The starting design is a 66-residue minibinder that lays four β-strands against a fungal enoyl-CoA hydratase, covering a largely hydrophobic patch of the enzyme's strands and neighbouring loops. Every structure and outcome described here is computed, and nothing has been measured.

Target sequence: MSVPKLETVVITLFKNGVAEIAFNRPKRYNALSPQSYKDWLHALKWAADTNDVKVAVLTGRGKLYTSGQELVLPDPDKKEMQRRRDTTRAVVSAMIQFPKILIGAVNGPSIGFGTTTLALCDVVYAVPEATFTTPFMKLESWVLRKRMRCL

Starting design: MKYQIVPKKDKKGEKFVIILIDLQGDEYSREKIKKIVKKIAKKYPDYSVVVFVYYNGKIEPIDVDN

Folding the sequences together gives this model.
């Protein structure tokens, strides 16, 4: 069985059918670059379509789950901005439509888009030191806790 | 040692029992984990079993042979 080799996400397929999809920019606090969104989408589509995958797990390597969207300078042109929005929308759509069990394994701080998309998982496990922060989601962290199994 | 049990069904109707085992400082023992998983699995015949272990600050999936 061949798993995709991706730049910013690492995939591990376990014999029992668990596919671990891990954000893998730990020295950049797993910040989500434009490539991160592409890799994330690729991993989700692969996990959805691959028969050996029974369950998918989103997690992060290193100290954080994700620090959220990375600021990329210089600002992109209008067409590139649209492509990035389309890719982000596709990640959300892939998660909503995910045909298998989707589990969040939150290994540390979760910020921004990382936190809001955890609400799309069927189950979220979080380590005791995990935190959940967005500009708006301090109010919505209560909603995530209804789906979480905190340690 | 504590554990949490979450039964779930995917969109295709396939049934899973998801088990998170928190060792709480106990020594890692594959034998003890297998015994706990086997005991839980008996309550969920026809379910596929998925096991996670929390130890050393990490949540990791593990493959527990039947």
């Amino acid at each position: 069985m061949s798993v995709p080799k991706l730049e910013t996400v690492v995939i591990t397929l376990f014999k029992n059918g668990v596919a671990e999809i891990a954000f893998n920019r730990p020295k950049r606090y797993n910040a989500l670059s434009p490539q991160s969104y592409k890799d994330w989408l690729h991993a989700l589509k692969w996990a959805a379509d691959t028969n050996d995958v029974k369950v998918a797990v989103l997690t992060g390597r290193g100290k954080l789950y994700t620090s959220g969207q990375e600021l990329v300078l210089p600002d992109p042109d209008k067409k590139e901005m649209q492509r990035r929005r389309d890719t982000t929308r596709a990640v959300v759509s892939a998660m909503i439509q995910f045909p298998k069990i989707l589990i969040g394994a939150v290994n540390g701080p979760s910020i921004g888009f990382g936190t809001t998309t955890l609400a799309l998982c069927d189950v979220v496990y979080a380590v005791p030191e995990a935190t959940f922060t967005t500009p708006f989601m301090k109010l919505e962290s209560w909603v995530l806790r209804k789906r979480m199994r905190c340690l | 040692m504590k554990y949490q049990i979450v039964p779930k069904k995917d969109k295709k109707g396939e049934k899973f029992v998801i088990i998170l085992i928190d060792l709480q400082g106990d020594e890692y023992s594959r034998e003890k984990i297998k015994k706990i998983v086997k005991k839980i699995a008996k309550k969920y015949p026809d379910y596929s079993v998925v096991v996670f272990v929390y130890y050393n600050g990490k949540i990791e999936p593990i493959d527990v042979d039947n």

The binder's first strand runs past target R149, V123 and I101, and K11, in the loop that follows, hydrogen-bonds to the target backbone. Binder F16, I18, L20 and F52 cover the middle of the patch, around target I101, I103 and Y125. Binder Y54 and I59 lie by target V127 and L151, and binder P61 rests on target F14 and V18. Each variant is built on the working design, the best so far, and compared with it.

D10E/K11L comes out far behind in the prediction and is dropped. Binder D10 lies against target K100 and I101, while K11 hydrogen-bonds to the backbone of target I96, F98 and P99. A longer acid and a side chain unable to donate hydrogen bonds could each disturb this corner, but the variant has no reliable pose to examine.

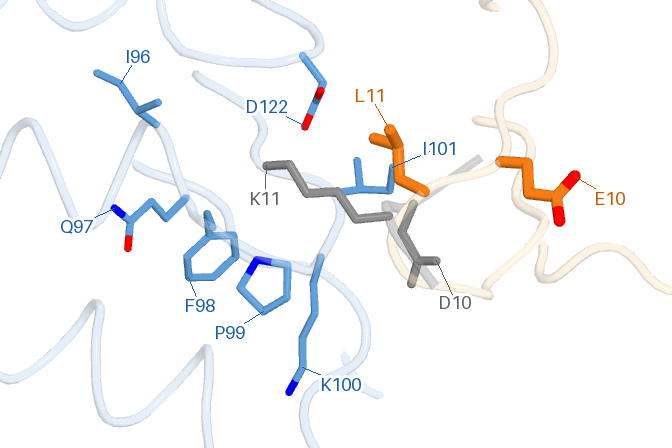
K11L and D10E, overlaid on the earlier design's pose near target I96 to I101, with old side chains gray, new ones orange and target residues blue. Throughout, dashed lines are the polar contacts of just the one model drawn; the text follows the consensus of the predictions, so the two can differ.

D22N is predicted to strengthen binding and enters the working design. On the second strand, the aspartate only grazes target L151, and the asparagine makes no lasting contact. Elsewhere, binder I59 gains target A105, and binder D63 gains target F14 and a hydrogen bond to the K15 backbone. Removing a charge beside a hydrophobic surface may help, though the local contacts do not explain the gain.

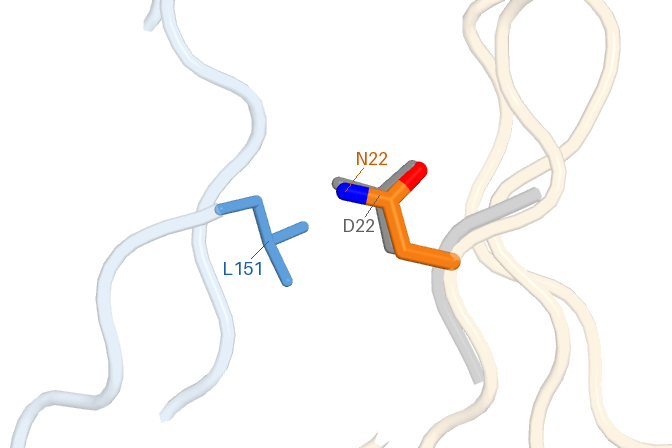
D22N beside target L151.

K11T/Y54Q underperforms badly in silico and is discarded. Threonine keeps its hold on target P99 but loses lysine's hydrogen bonds to the backbone of target I96 and F98. On the third strand, glutamine merely brushes the surface where tyrosine packed against target V127, P128 and L151, and binder L20 and I59 also lose L151. Both lost reach and lost aromatic packing are plausible causes.

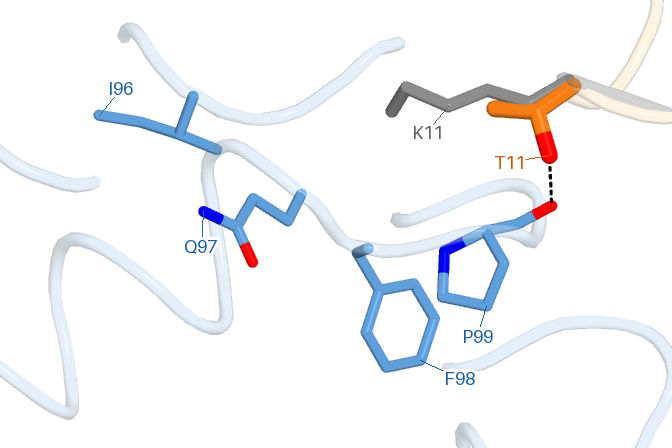
K11T with target I96, Q97, F98 and P99.

V6D/K8L comes out ahead in the prediction, and both first-strand substitutions are kept. Where valine simply touched target R149, aspartate forms a salt bridge with it and hydrogen-bonds to target Y125. Leucine extends position 8's contact from target V123 to I101 and D122. The pair appears to match charge to charge and hydrocarbon to hydrocarbon, although their shares of the gain cannot be separated.

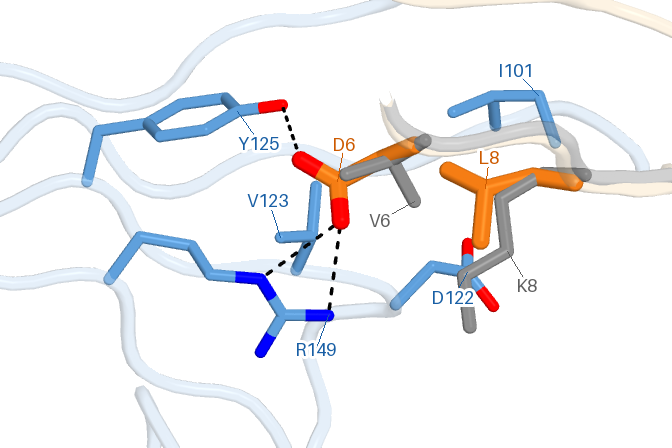
K8L and V6D with target I101, D122, V123, Y125 and R149.

F16D/P61R is predicted to weaken binding severely and is not kept. On the second strand, aspartate loses phenylalanine's contact with target K54 and puts a charge against target V55 and I101. On the fourth, arginine still meets target F14 and V18 and adds N16, but binder I62 loses its backbone hydrogen bond to that asparagine. Charges at these hydrophobic contacts probably cost water interactions that the target cannot replace.

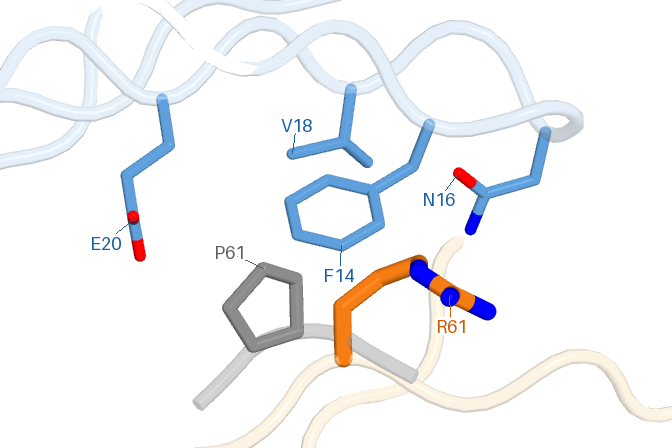
P61R with target F14, N16, V18 and E20.

With D6Y/D63Y, the design falls far behind in the prediction, so both aspartates stay. Tyrosine 6 packs against target V123 and R149 but gives up the salt bridge and the hydrogen bond to target Y125, while binder L8 loses target D122 and V123. Tyrosine 63, in the tail, turns a glancing contact into packing on target F14, K15 and N16. That extra surface does not seem to pay for the disruption along the first strand.

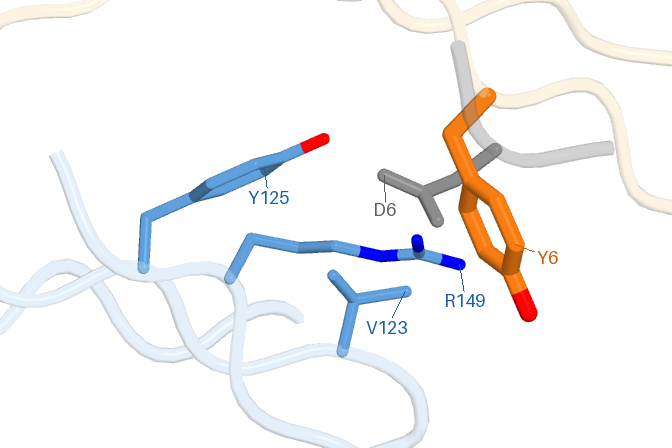
D6Y with target V123, Y125 and R149.

D6W/Y54F is predicted to be highly damaging and is set aside. Tryptophan spreads over target V123, Y125, R147 and R149, without aspartate's polar bonds, and binder L8 again loses target V123. Phenylalanine 54 keeps tyrosine's packing partners. Position 6 is therefore the likelier culprit, though the missing hydroxyl at 54 may also matter.

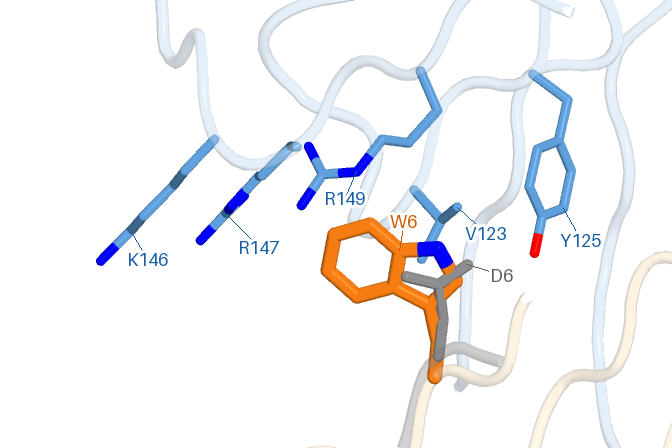
D6W with target V123, Y125, K146, R147 and R149.

F16L/I18R underperforms by a wide margin in silico and is rejected. In the working design, these second-strand neighbours cover target K54, V55, I101, I103 and Y125. The variant cannot be placed with confidence, so it is only an inference that shrinking one side chain and charging the other spoils the hydrophobic centre.

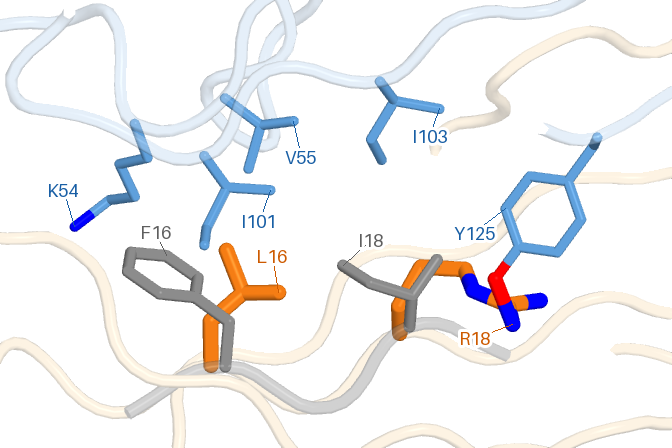
F16L and I18R with target K54, V55, I101, I103 and Y125.

I59V is predicted to be tolerated, with no real gain, and isoleucine stays. The shorter fourth-strand side chain keeps target A105 but loses Y125, V127 and L151, while binder F52 picks up target V18. Those lost contacts appear to be dispensable or compensated.

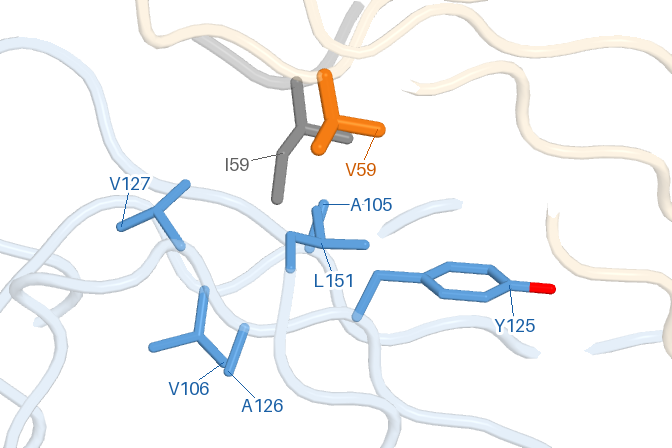
I59V with target A105, Y125, V127 and L151.

N66W leaves predicted binding about the same and is not carried forward. Neither side chain at the binder's C-terminus makes steady contact with the target, so the large ring has little to contribute. Binder D63 regains its contact with target K15, to no evident benefit.

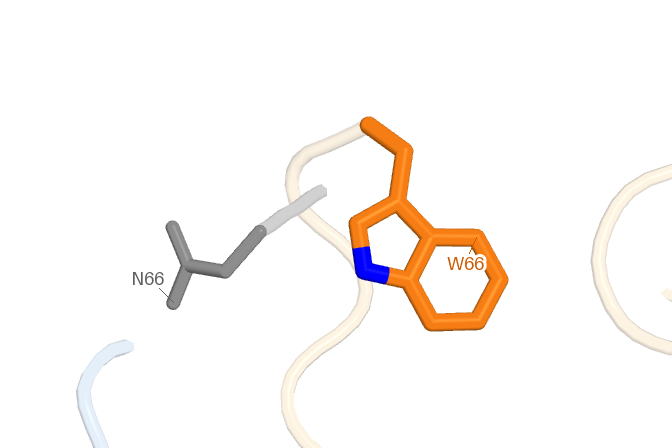
N66W, with the old binder overlaid on the new pose and no target residue near enough to draw.

P61L comes out level in the prediction, leaving the working design unchanged. Leucine keeps proline's contacts with target F14 and V18 and extends to E20 and V57. Across the interface, however, binder L8 loses target D122 and V123, and binder K11 loses target Q97, which may offset the added packing.

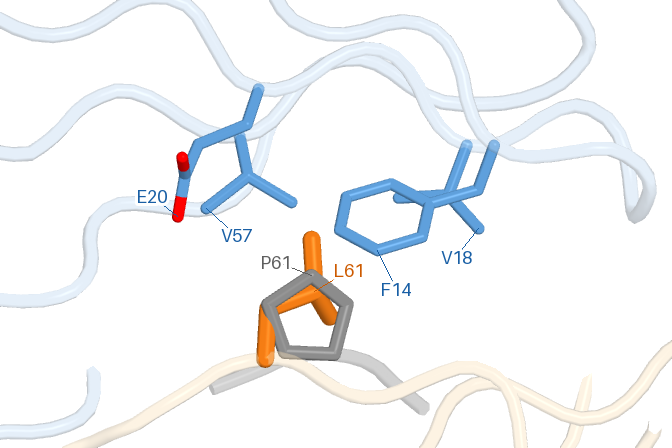
P61L with target F14, V18, E20 and V57.

F52L/P61I outperforms the working design in silico and replaces it. On the third strand, leucine 52 trades phenylalanine's contacts with target V57 and I103 for target Y125. Isoleucine 61 now covers V57, along with target F14, V18 and E20. Binder V50 gains target V18, while binder K11 loses its backbone hydrogen bond to target P99. Leucine at 61 reached the same partners without a gain, so the benefit may come from isoleucine's strand-favouring branched shape, from position 52, or from their fit together.

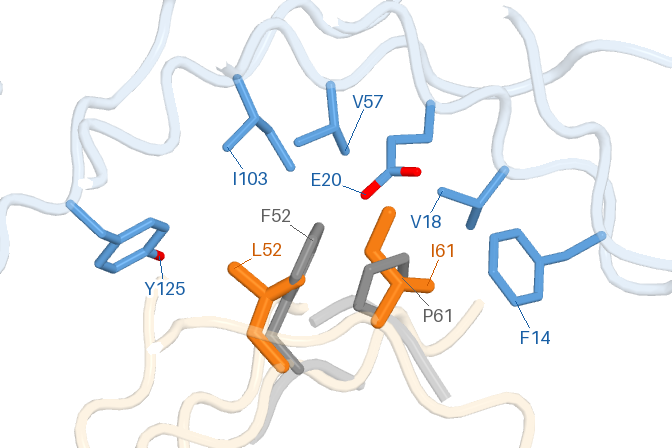
P61I and F52L with target F14, V18, E20, V57, I103 and Y125.

N22Y/Y54H is predicted to weaken binding and is dropped. Tyrosine 22 packs on target L151, which asparagine scarcely reached, while histidine 54 keeps target P128 and L151 but loses V127. The smaller, more polar ring may cover this patch less well, though a cost from the added bulk at 22 cannot be excluded.

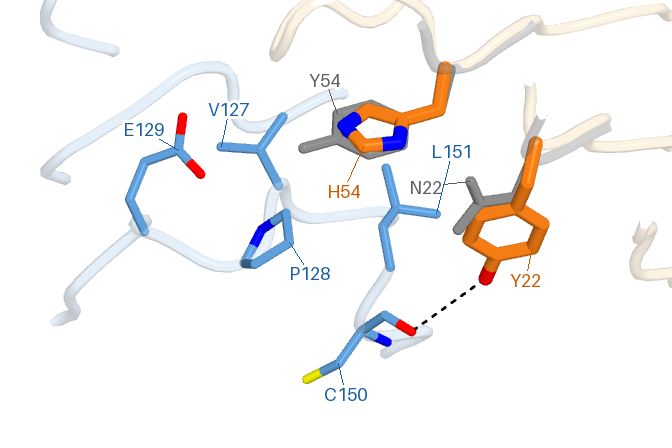
Y54H and N22Y with target V127, P128, E129, C150 and L151.

D10E on its own comes out far behind in the prediction, and aspartate is retained. Glutamate still touches target I101 but loses K100. Nearby, binder L8 loses target I101, Q4 loses target R149, and K11 loses its hydrogen bond to the target I96 backbone. New hydrogen bonds from binder Q4 and Y54 do not make up for this. Since the charge is unchanged, the extra methylene probably unseats the first strand, which could also account for the result with D10E/K11L.

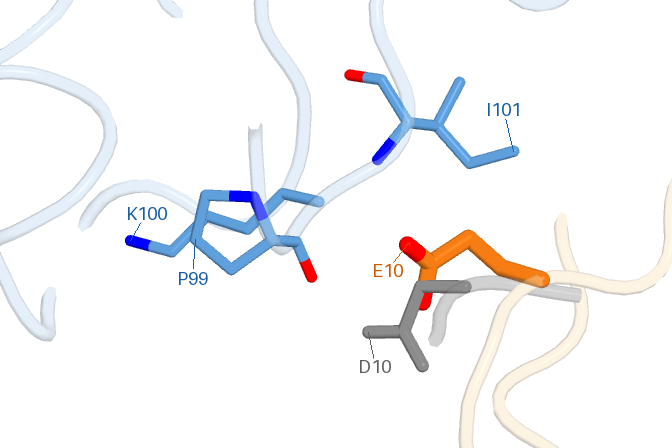
D10E with target P99, K100 and I101.

L8F/V50W is predicted to be severely damaging and is discarded. Binder L8 sits against target I101 and V123, and V50, on the third strand, against target V18 and V55. Either aromatic may be too large for its place, but without a dependable pose the crowding remains a guess.

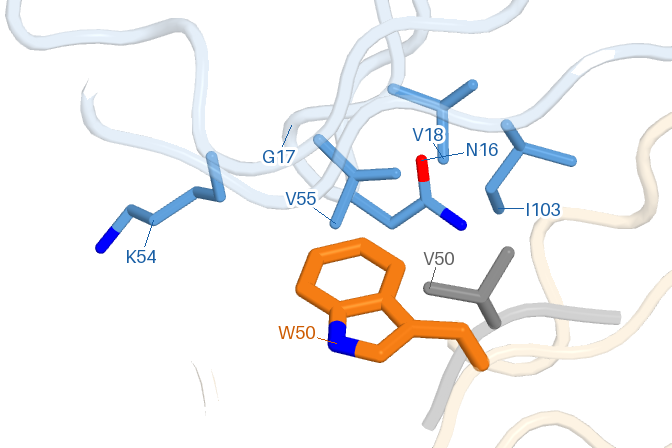
V50W with target N16, G17, V18, K54, V55 and I103.

G57Y/I61N underperforms heavily in silico and is not adopted. Tyrosine replaces a loop glycine that only skimmed the target, and packs on target E129. Asparagine 61 keeps target F14 and V18 but loses E20 and V57. A polar amide probably suits this mostly hydrophobic spot poorly, and losing glycine may also strain the loop.

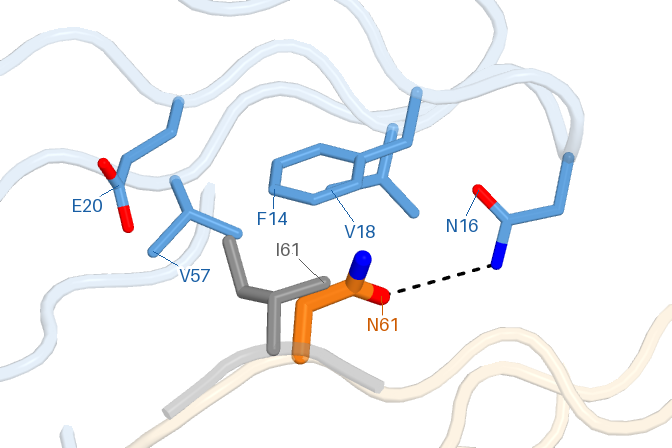
I61N with target F14, N16, V18, E20 and V57.

I62L makes essentially no difference to predicted binding, so isoleucine remains. Both side chains, just beyond the fourth strand, only brush target N16, leaving little for a change in branching to affect.

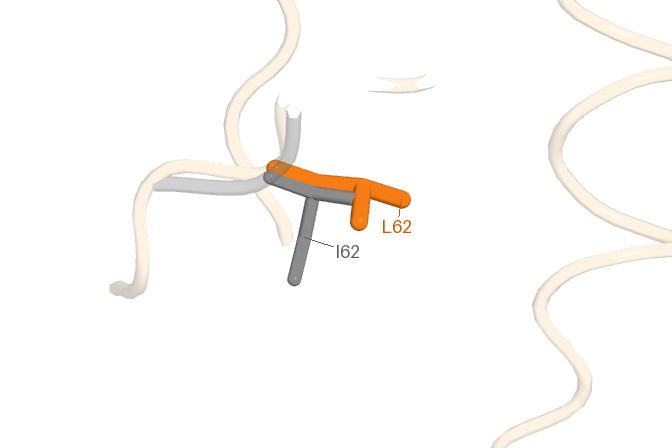
I62L, with no target residue close enough to draw.

I62V also finishes level in the prediction and is not kept. Valine has the same marginal contact with target N16, suggesting that the choice among these aliphatic side chains matters little here.

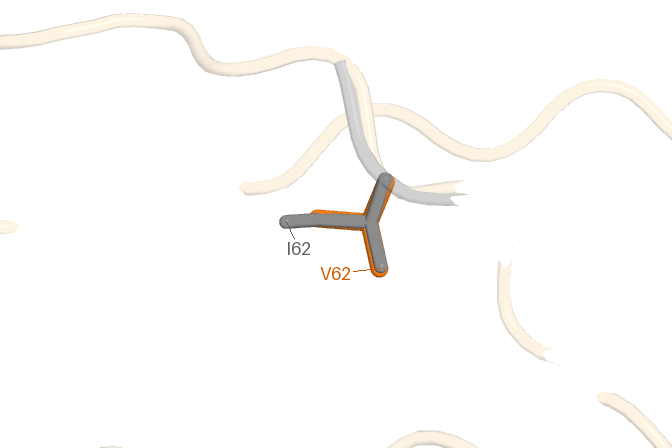
I62V, shown with no target residue within drawing range.

The best design overall carries V6D/K8L/D22N/F52L/P61I. It comes out far ahead of the starting design in the prediction, with a confidently modelled interface.

Final design: MKYQIDPLKDKKGEKFVIILINLQGDEYSREKIKKIVKKIAKKYPDYSVVVLVYYNGKIEIIDVDN

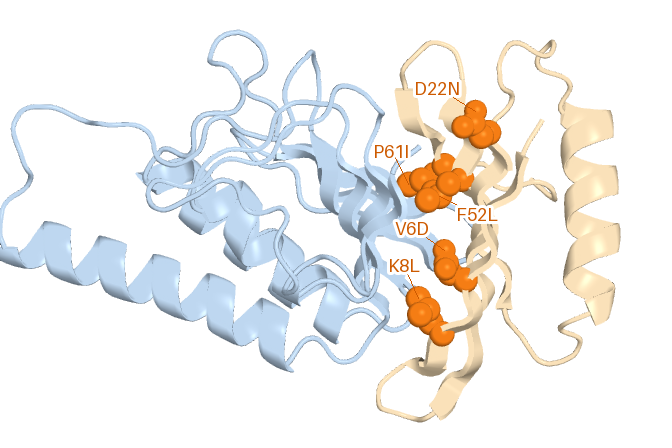
The final complex, with the target pale blue, the binder pale orange and side chains that differ from the start as orange spheres.

For this target, the predictions favor a hydrophobic sheet face with closely fitted polar groups along its first strand. There, binder D6 pairs with target R149 and Y125, L8 covers target I101 and V123, D10 fits against target K100, and K11 reaches the backbone of target I96 and F98. Across the middle, they favor binder F16 and I18 over target V55, I101 and I103, with moderately sized aliphatics at 50, 52 and 61 facing target V18, V57 and Y125. Tyrosine suits binder position 54, against target V127, P128 and L151, and asparagine is preferred to aspartate at 22. Positions 59, 62 and 66 tolerate the changes tried.

The clearest thing to avoid is lengthening binder D10 to glutamate. Paired substitutions, which leave individual blame uncertain, also argue against aromatics at 6, 8 and 50, charges at 16 and 18, polar or charged residues at 61, and smaller side chains at 11 and 54. Touching more of the target does not by itself improve predicted binding.